# Fitting a minibinder to a PAS domain-containing protein from Azospirillaceae

The binder covers a surface where short helices and loops meet a set of strands, with aromatic and aliphatic side chains bordered by charged ones. The target is a PAS domain-containing protein from Azospirillaceae, possibly just one domain of it. All structures and binding effects here are computed, and none of these binders has been made or assayed.

Target sequence: MLQQDSDTSRAKLAALYAFWKSRRGDRWLPPWSSFHPEEFKSWMPNLLVVGVEGPGLYRLRLVGTRVVEYDGADHTGRMLHEVVKEPTRPVVLRQFDDCVHGARPMAFRYRTSDFSRTPAAIDKIFLPVTDAAGGVCRVLVCFYLDFRAQESRRRPTIQDYEHEGTTVAYDPEMLLTPGGLGA

Starting binder, 69 residues: MSKKEKKRKKIYKVYQKEKKKYLKDINLDEKEIIFQGYSILQAAAEGKSKKPLSPEQKELVEIYKEEEK

Backbone model:
Amino acid sequence: MLQQDSDTSRAKLAALYAFWKSRRGDRWLPPWSSFHPEEFKSWMPNLLVVGVEGPGLYRLRLVGTRVVEYDGADHTGRMLHEVVKEPTRPVVLRQFDDCVHGARPMAFRYRTSDFSRTPAAIDKIFLPVTDAAGGVCRVLVCFYLDFRAQESRRRPTIQDYEHEGTTVAYDPEMLLTPGGLGA
Amino acid sequence: MSKKEKKRKKIYKVYQKEKKKYLKDINLDEKEIIFQGYSILQAAAEGKSKKPLSPEQKELVEIYKEEEK
């Protein structure tokens, strides 16, 4: 029987992307001020709010309760480079650098290269938002792990998944394309 | 002030006290304190809270549940 959770997860990411787009107004990126906490109910457990403090300097400002379960600890308030370990750190930091420097939404699909016997299909979306001056001040991140593919782990963390060459960046617009969602 | 704004202010007042315990390690703005409050309230309303709630937090959870129904 096909597991419905992965289709539901991509649909949730598509809805989040559409919601984020709806707040652009006349701007390329929506302002952080246009978002309110109660509007994130559907995504809150799997949501991160990451603060931009400079190139390569990203701080966890909100960590959803499901993400805390994934990580095995609540890292709210810590810098990403302190939390994400080798060999994953440069991959994750580059994802943020690309999103922030490129000033555009990004999505990533990846599978663990070290867990080929129990592959997990993960889609992760990065949605930049701006301060009053128009600079990217936060990145909204959302992702869902397929726990049913993690039979050998007592408490999976995001760092259990390596991003070695199996991570594919794609335009989040593909989440809104009928073939993209159905494929 | 809208009902949503009144609720946000109430959540802020309750969770601002908890921010004082973390001020030197976390620089959250008002919106992020309210985000944290909503995240905790949502988990509590779903029966997934891992910490005891203060009396003020318990009151907010009941308000949260009633507005969701």

The binder's second helix supplies much of the starting interface, helped by the preceding loop and both flanking helices. Every change below is to the binder and is judged against the current lead, initially this starting sequence.

## Design 1

R8→Q/F35→P/S39→H/A43→S gives far lower predicted affinity. No reliable pose emerges, so only the old contacts offer clues. Binder R8, in the first helix, pairs with target E38, while binder F35, in the second, lies against target W32, P37, F40, M44 and L62. Proline could both vacate that hydrophobic patch and distort the helix, though the other changes may contribute.

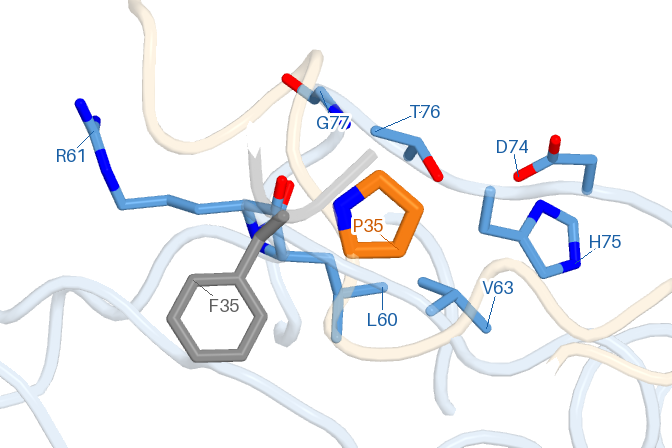
F35→P laid onto the earlier pose near target L60, R61 and V63, with the old side chain gray, the new one orange and target residues blue. Here and below, any dashes link polar atoms that lie close in one sampled model; the text follows the consensus of the predictions, so the two can differ.

## Design 2

D29→E/K31→Y/I34→S/F35→Y is predicted to diminish binding sharply, and the model cannot place the binder with confidence. In the lead, loop residue D29 pairs with target R138, K31 hydrogen-bonds to the target backbone, and I34 rests on target P37. Shrinking I34 while adding a hydroxyl at 35 plausibly suits this nonpolar area poorly.

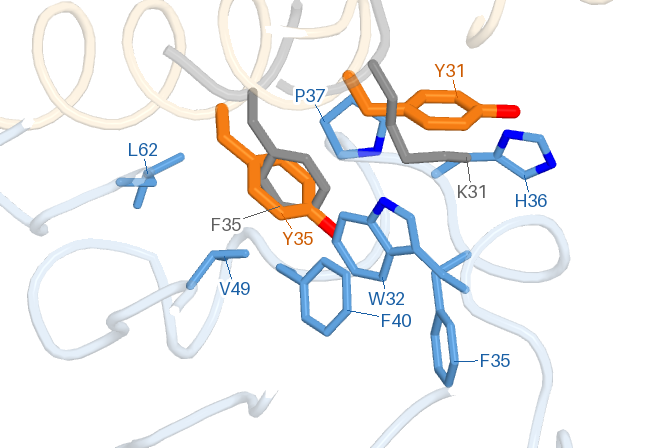
F35→Y and K31→Y beside target W32, H36, P37 and F40.

## Design 3

With N27→Q/D29→R/F35→W/A43→G, predicted affinity is much lower. The pose is too uncertain to read. Arginine at 29 would face target R138 with a like charge, tryptophan may crowd the hydrophobic patch, and glycine tends to loosen helices. Any of these could be responsible.

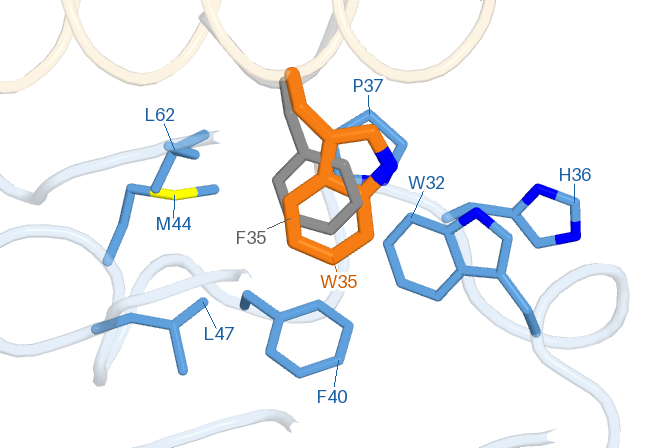
F35→W among target W32, P37, F40, M44 and L62.

## Design 4

E32→D is predicted to boost binding, and this design becomes the current lead. Like the glutamate it replaces in the second helix, aspartate lies against target R61 and forms salt bridges with R61 and R138. Binder Q36 also gains a hydrogen bond to the backbone of target R61. The shorter acid may let the helix sit closer while still complementing the arginines.

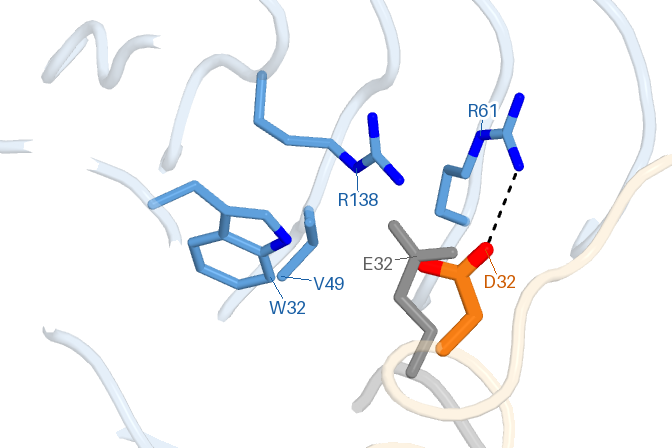
E32→D with target R61 and R138.

## Design 5

I26→T leaves predicted affinity essentially unchanged, so the lead stays. Either side chain at this loop position touches target G77, and binder Q36 picks up a contact with target T76. The spot apparently accepts a smaller, more polar residue.

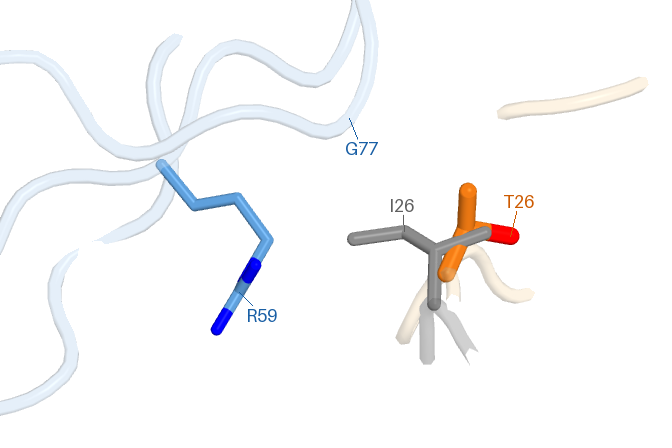
I26→T near target R59 and G77.

## Design 6

Predicted affinity is far lower for R8→Q/I26→Y/F35→M/K48→E. Binder Q8 offers target E38 a hydrogen bond in place of a salt bridge, and M35 keeps most of the phenylalanine's contacts but loses target H36. Binder D32 lets go of target R138, and binder Q36 and Q42 lose their hydrogen bonds to the target backbone. New salt bridges, including binder E48 to target R66, evidently do not compensate.

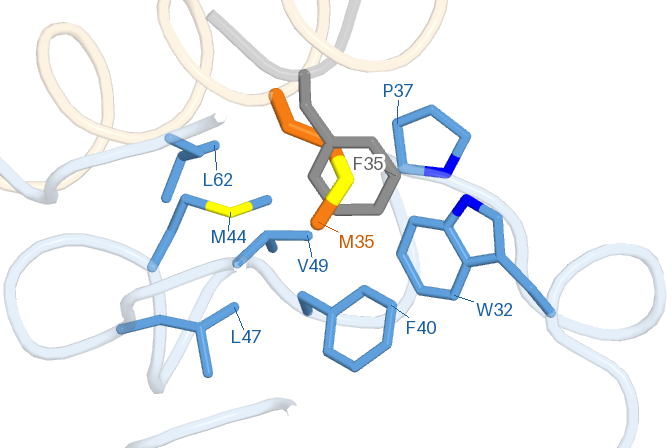
F35→M against target W32, P37, F40, M44 and L62.

## Design 7

Q16→N/I26→T/S39→N/A43→S yields higher predicted affinity, and all four changes carry forward in the new lead. On the second helix, binder S39 merely rested on target M44. N39 also reaches target L62 and hydrogen-bonds to the backbone of V63 and T65, while binder S43 settles against T65.

An amide is well suited to exposed backbone groups, making N39 the likeliest contributor, especially as position 16 has no steady contact and I26→T was neutral alone. Its effect is not isolated, however. The gain comes despite losing the bonds from binder D32 to target R138 and from binder Q36 to target R61.

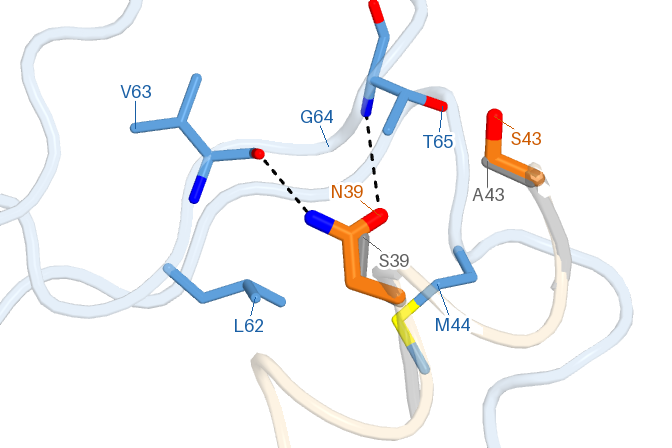
S39→N and A43→S beside target M44, L62, V63 and T65.

## Design 8

K4→R/R8→M/D29→T/Q42→E is predicted to diminish binding greatly. Binder R4 takes over the salt bridge to target E38, which M8 only grazes. T29 cannot replace the charge pairing with target R138, and E42 touches target P45 instead of bonding to the backbone of K41. Glutamate lacks glutamine's donor group, which probably explains that last loss.

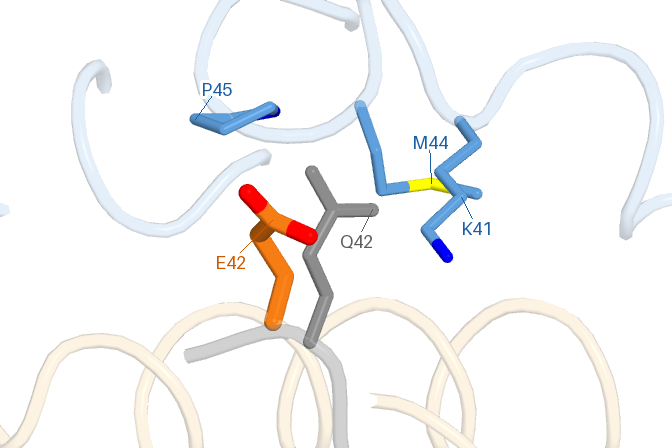
Q42→E near target K41, M44 and P45.

## Design 9

For E18→D, predicted affinity is about the same, and the change is not kept. Neither acid at this first-helix position holds a steady contact with the target. Elsewhere, binder N39 gains target G64 and binder F35 loses target L47, with no apparent net effect.

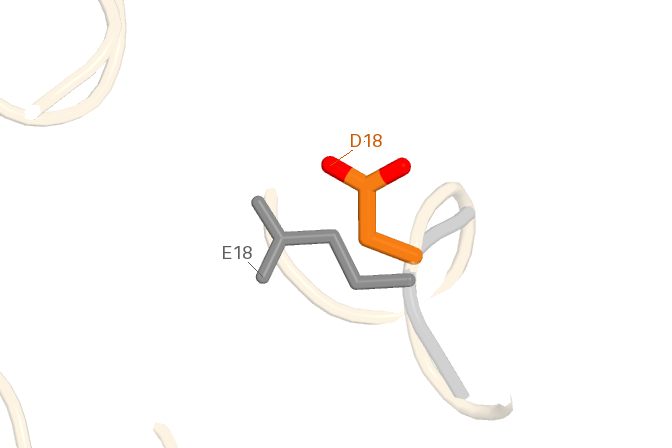
E18→D, with no target residue close enough to be drawn.

## Design 10

Predicted affinity is lower with K31→F/F35→Y/N39→S/Q42→L. Binder F31 spreads widely over the hydrophobic patch, while Y35 loses target W32 and V49. The hydrogen bonds that binder K31, N39 and Q42 made to the target backbone all disappear. The added nonpolar contact seems a poor trade for those directional bonds.

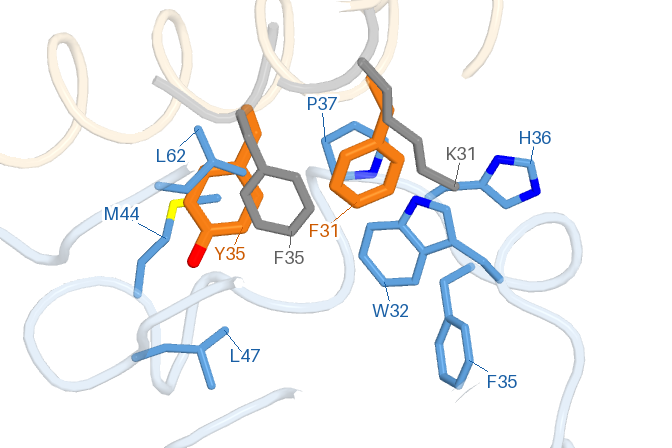
F35→Y and K31→F around target W32, H36, P37 and L62.

## Design 11

K31→R/F35→L/N39→S/Y64→W is predicted to diminish binding severely. Binder R31 still bonds to the target backbone, and W64 in the third helix rests on target K41. But L35 retains only target W32, P37 and F40, S39 gives up the asparagine's backbone bonds, and binder Q42 loses its own. Both 35 and 39 lose target L62, suggesting a weaker hold on the strand side of the site.

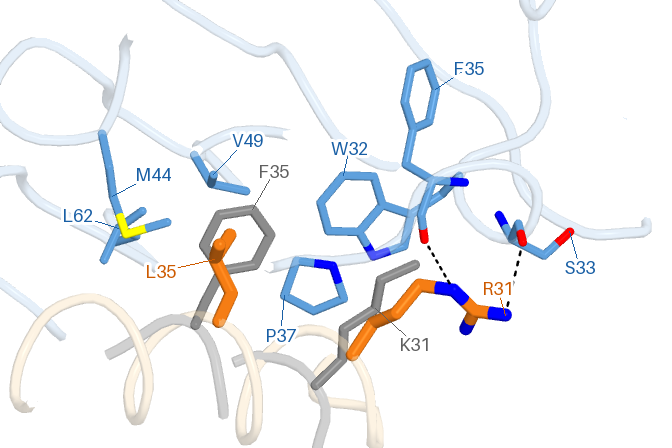
F35→L and K31→R near target W32, S33, P37 and L62.

## Design 12

R8→K/D32→W/Q42→I/E68→I makes predicted affinity much lower, with no dependable pose. The changes remove the acids that paired with target R61 and K41, along with the hydrogen-bonding amide at binder 42. Tryptophan also seems bulky for a position where shortening the side chain helped, although its share of the loss is unknown.

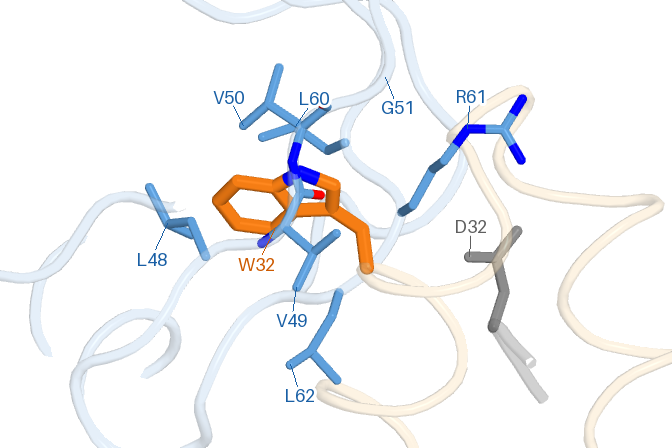
D32→W laid onto the earlier pose near target V49, R61 and L62.

## Design 13

E18→D/K48→G/S49→L/Q57→M is predicted to boost binding, and the whole set enters the new lead. None of the new residues touches the target steadily. Binder K48, in the loop after the second helix, sat near target R66, so glycine may relieve repulsion. E18→D was neutral alone, but the other changes cannot be separated.

Binder D32 regains target R138, and binder Q36 meets target L62. Binder F35 picks up target H36 while leaving M44, L47 and V49, suggesting the helix shifts a little.

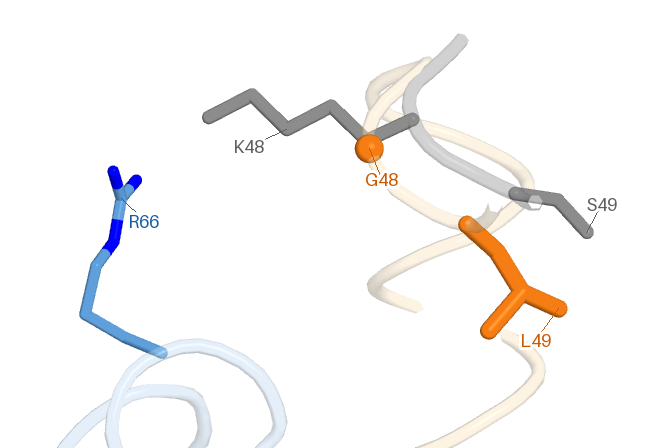
K48→G and S49→L near target R66.

## Design 14

With R8→Y/K19→V/K31→F/K51→Y, predicted affinity is far lower. Binder Y8 hydrogen-bonds to target E38 without the salt bridge, and Y51 drops the loop's salt bridge to target D74. F31 still touches target W32, but its ring cannot donate the lysine's hydrogen bonds to the backbone. Position 19 has no steady contact either way, so the lost polar pairings are the likelier cause.

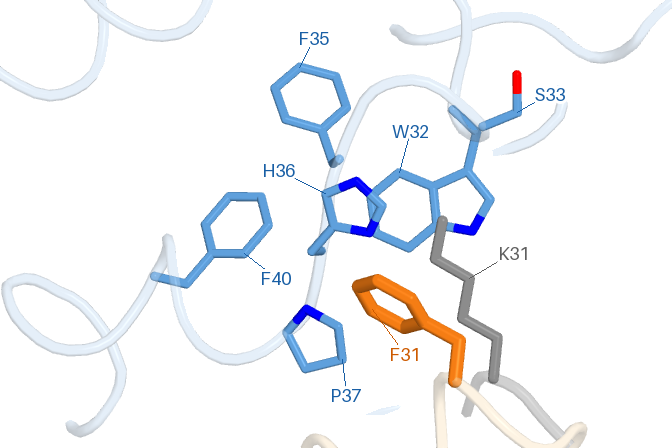
K31→F beside target W32, S33 and F35.

## Design 15

F35→I makes no appreciable difference to predicted affinity and is not adopted. Isoleucine keeps target W32, P37 and L62, loses H36 and F40, and adds M44, while binder K31 gains target P37. This isolated change suggests that position 35 does not require an aromatic ring, and it cautions against blaming that position alone for the earlier losses.

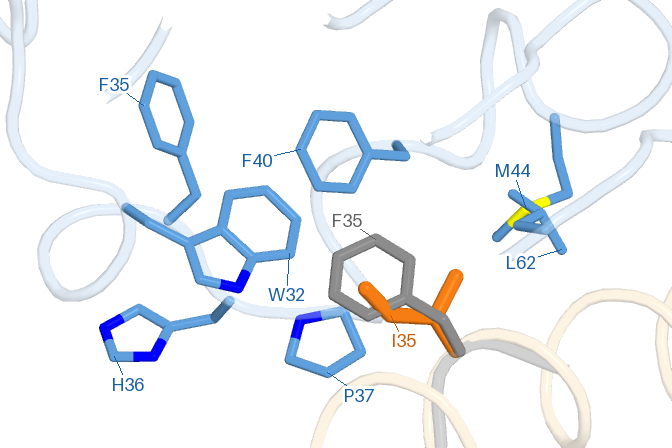
F35→I among target W32, P37, M44 and L62.

## The best design and what the target wants

Design 13 is the best overall, with a confidently modelled interface and far higher predicted affinity than the start. It carries Q16→N/E18→D/I26→T/E32→D/S39→N/A43→S/K48→G/S49→L/Q57→M.

Final binder: MSKKEKKRKKIYKVYNKDKKKYLKDTNLDEKDIIFQGYNILQSAAEGGLKKPLSPEMKELVEIYKEEEK

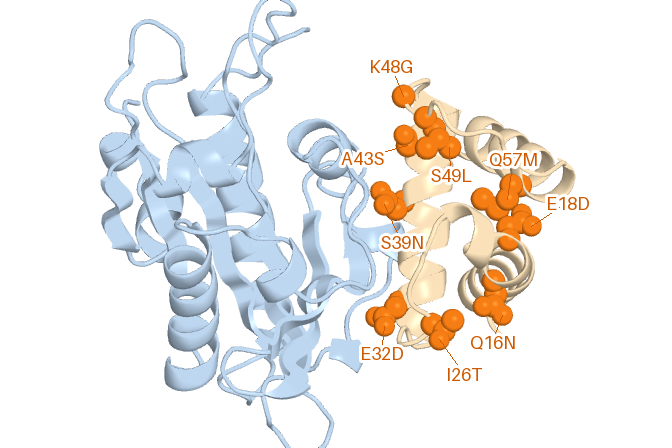
The final complex, with the target pale blue, the binder pale orange and side chains that differ from the start as orange spheres.

The predictions favor a second helix with a hydrophobic side chain, phenylalanine or isoleucine, at binder 35 against target W32, P37 and L62. Around it they favor hydrogen-bond donors aimed at the target backbone: binder K31 toward target W32 and F35, N39 toward V63 and T65, and Q42 toward K41. Binder S43 fits against target T65.

The favored charges complement the target's. Aspartate at binder 32, the only improvement shown in isolation, joins D29 opposite the target's R61 and R138 pair. Binder R8, K51 and E68 meet target E38, D74 and K41, respectively. Binder 18 and 26 tolerate the changes tried there alone.

The predictions argue against trading these donors and charges for nonpolar bulk, putting proline in the contact helix, or placing positive charge near target R66 or R138. Those warnings come from combined changes, so they say more about the overall pattern than about any one residue.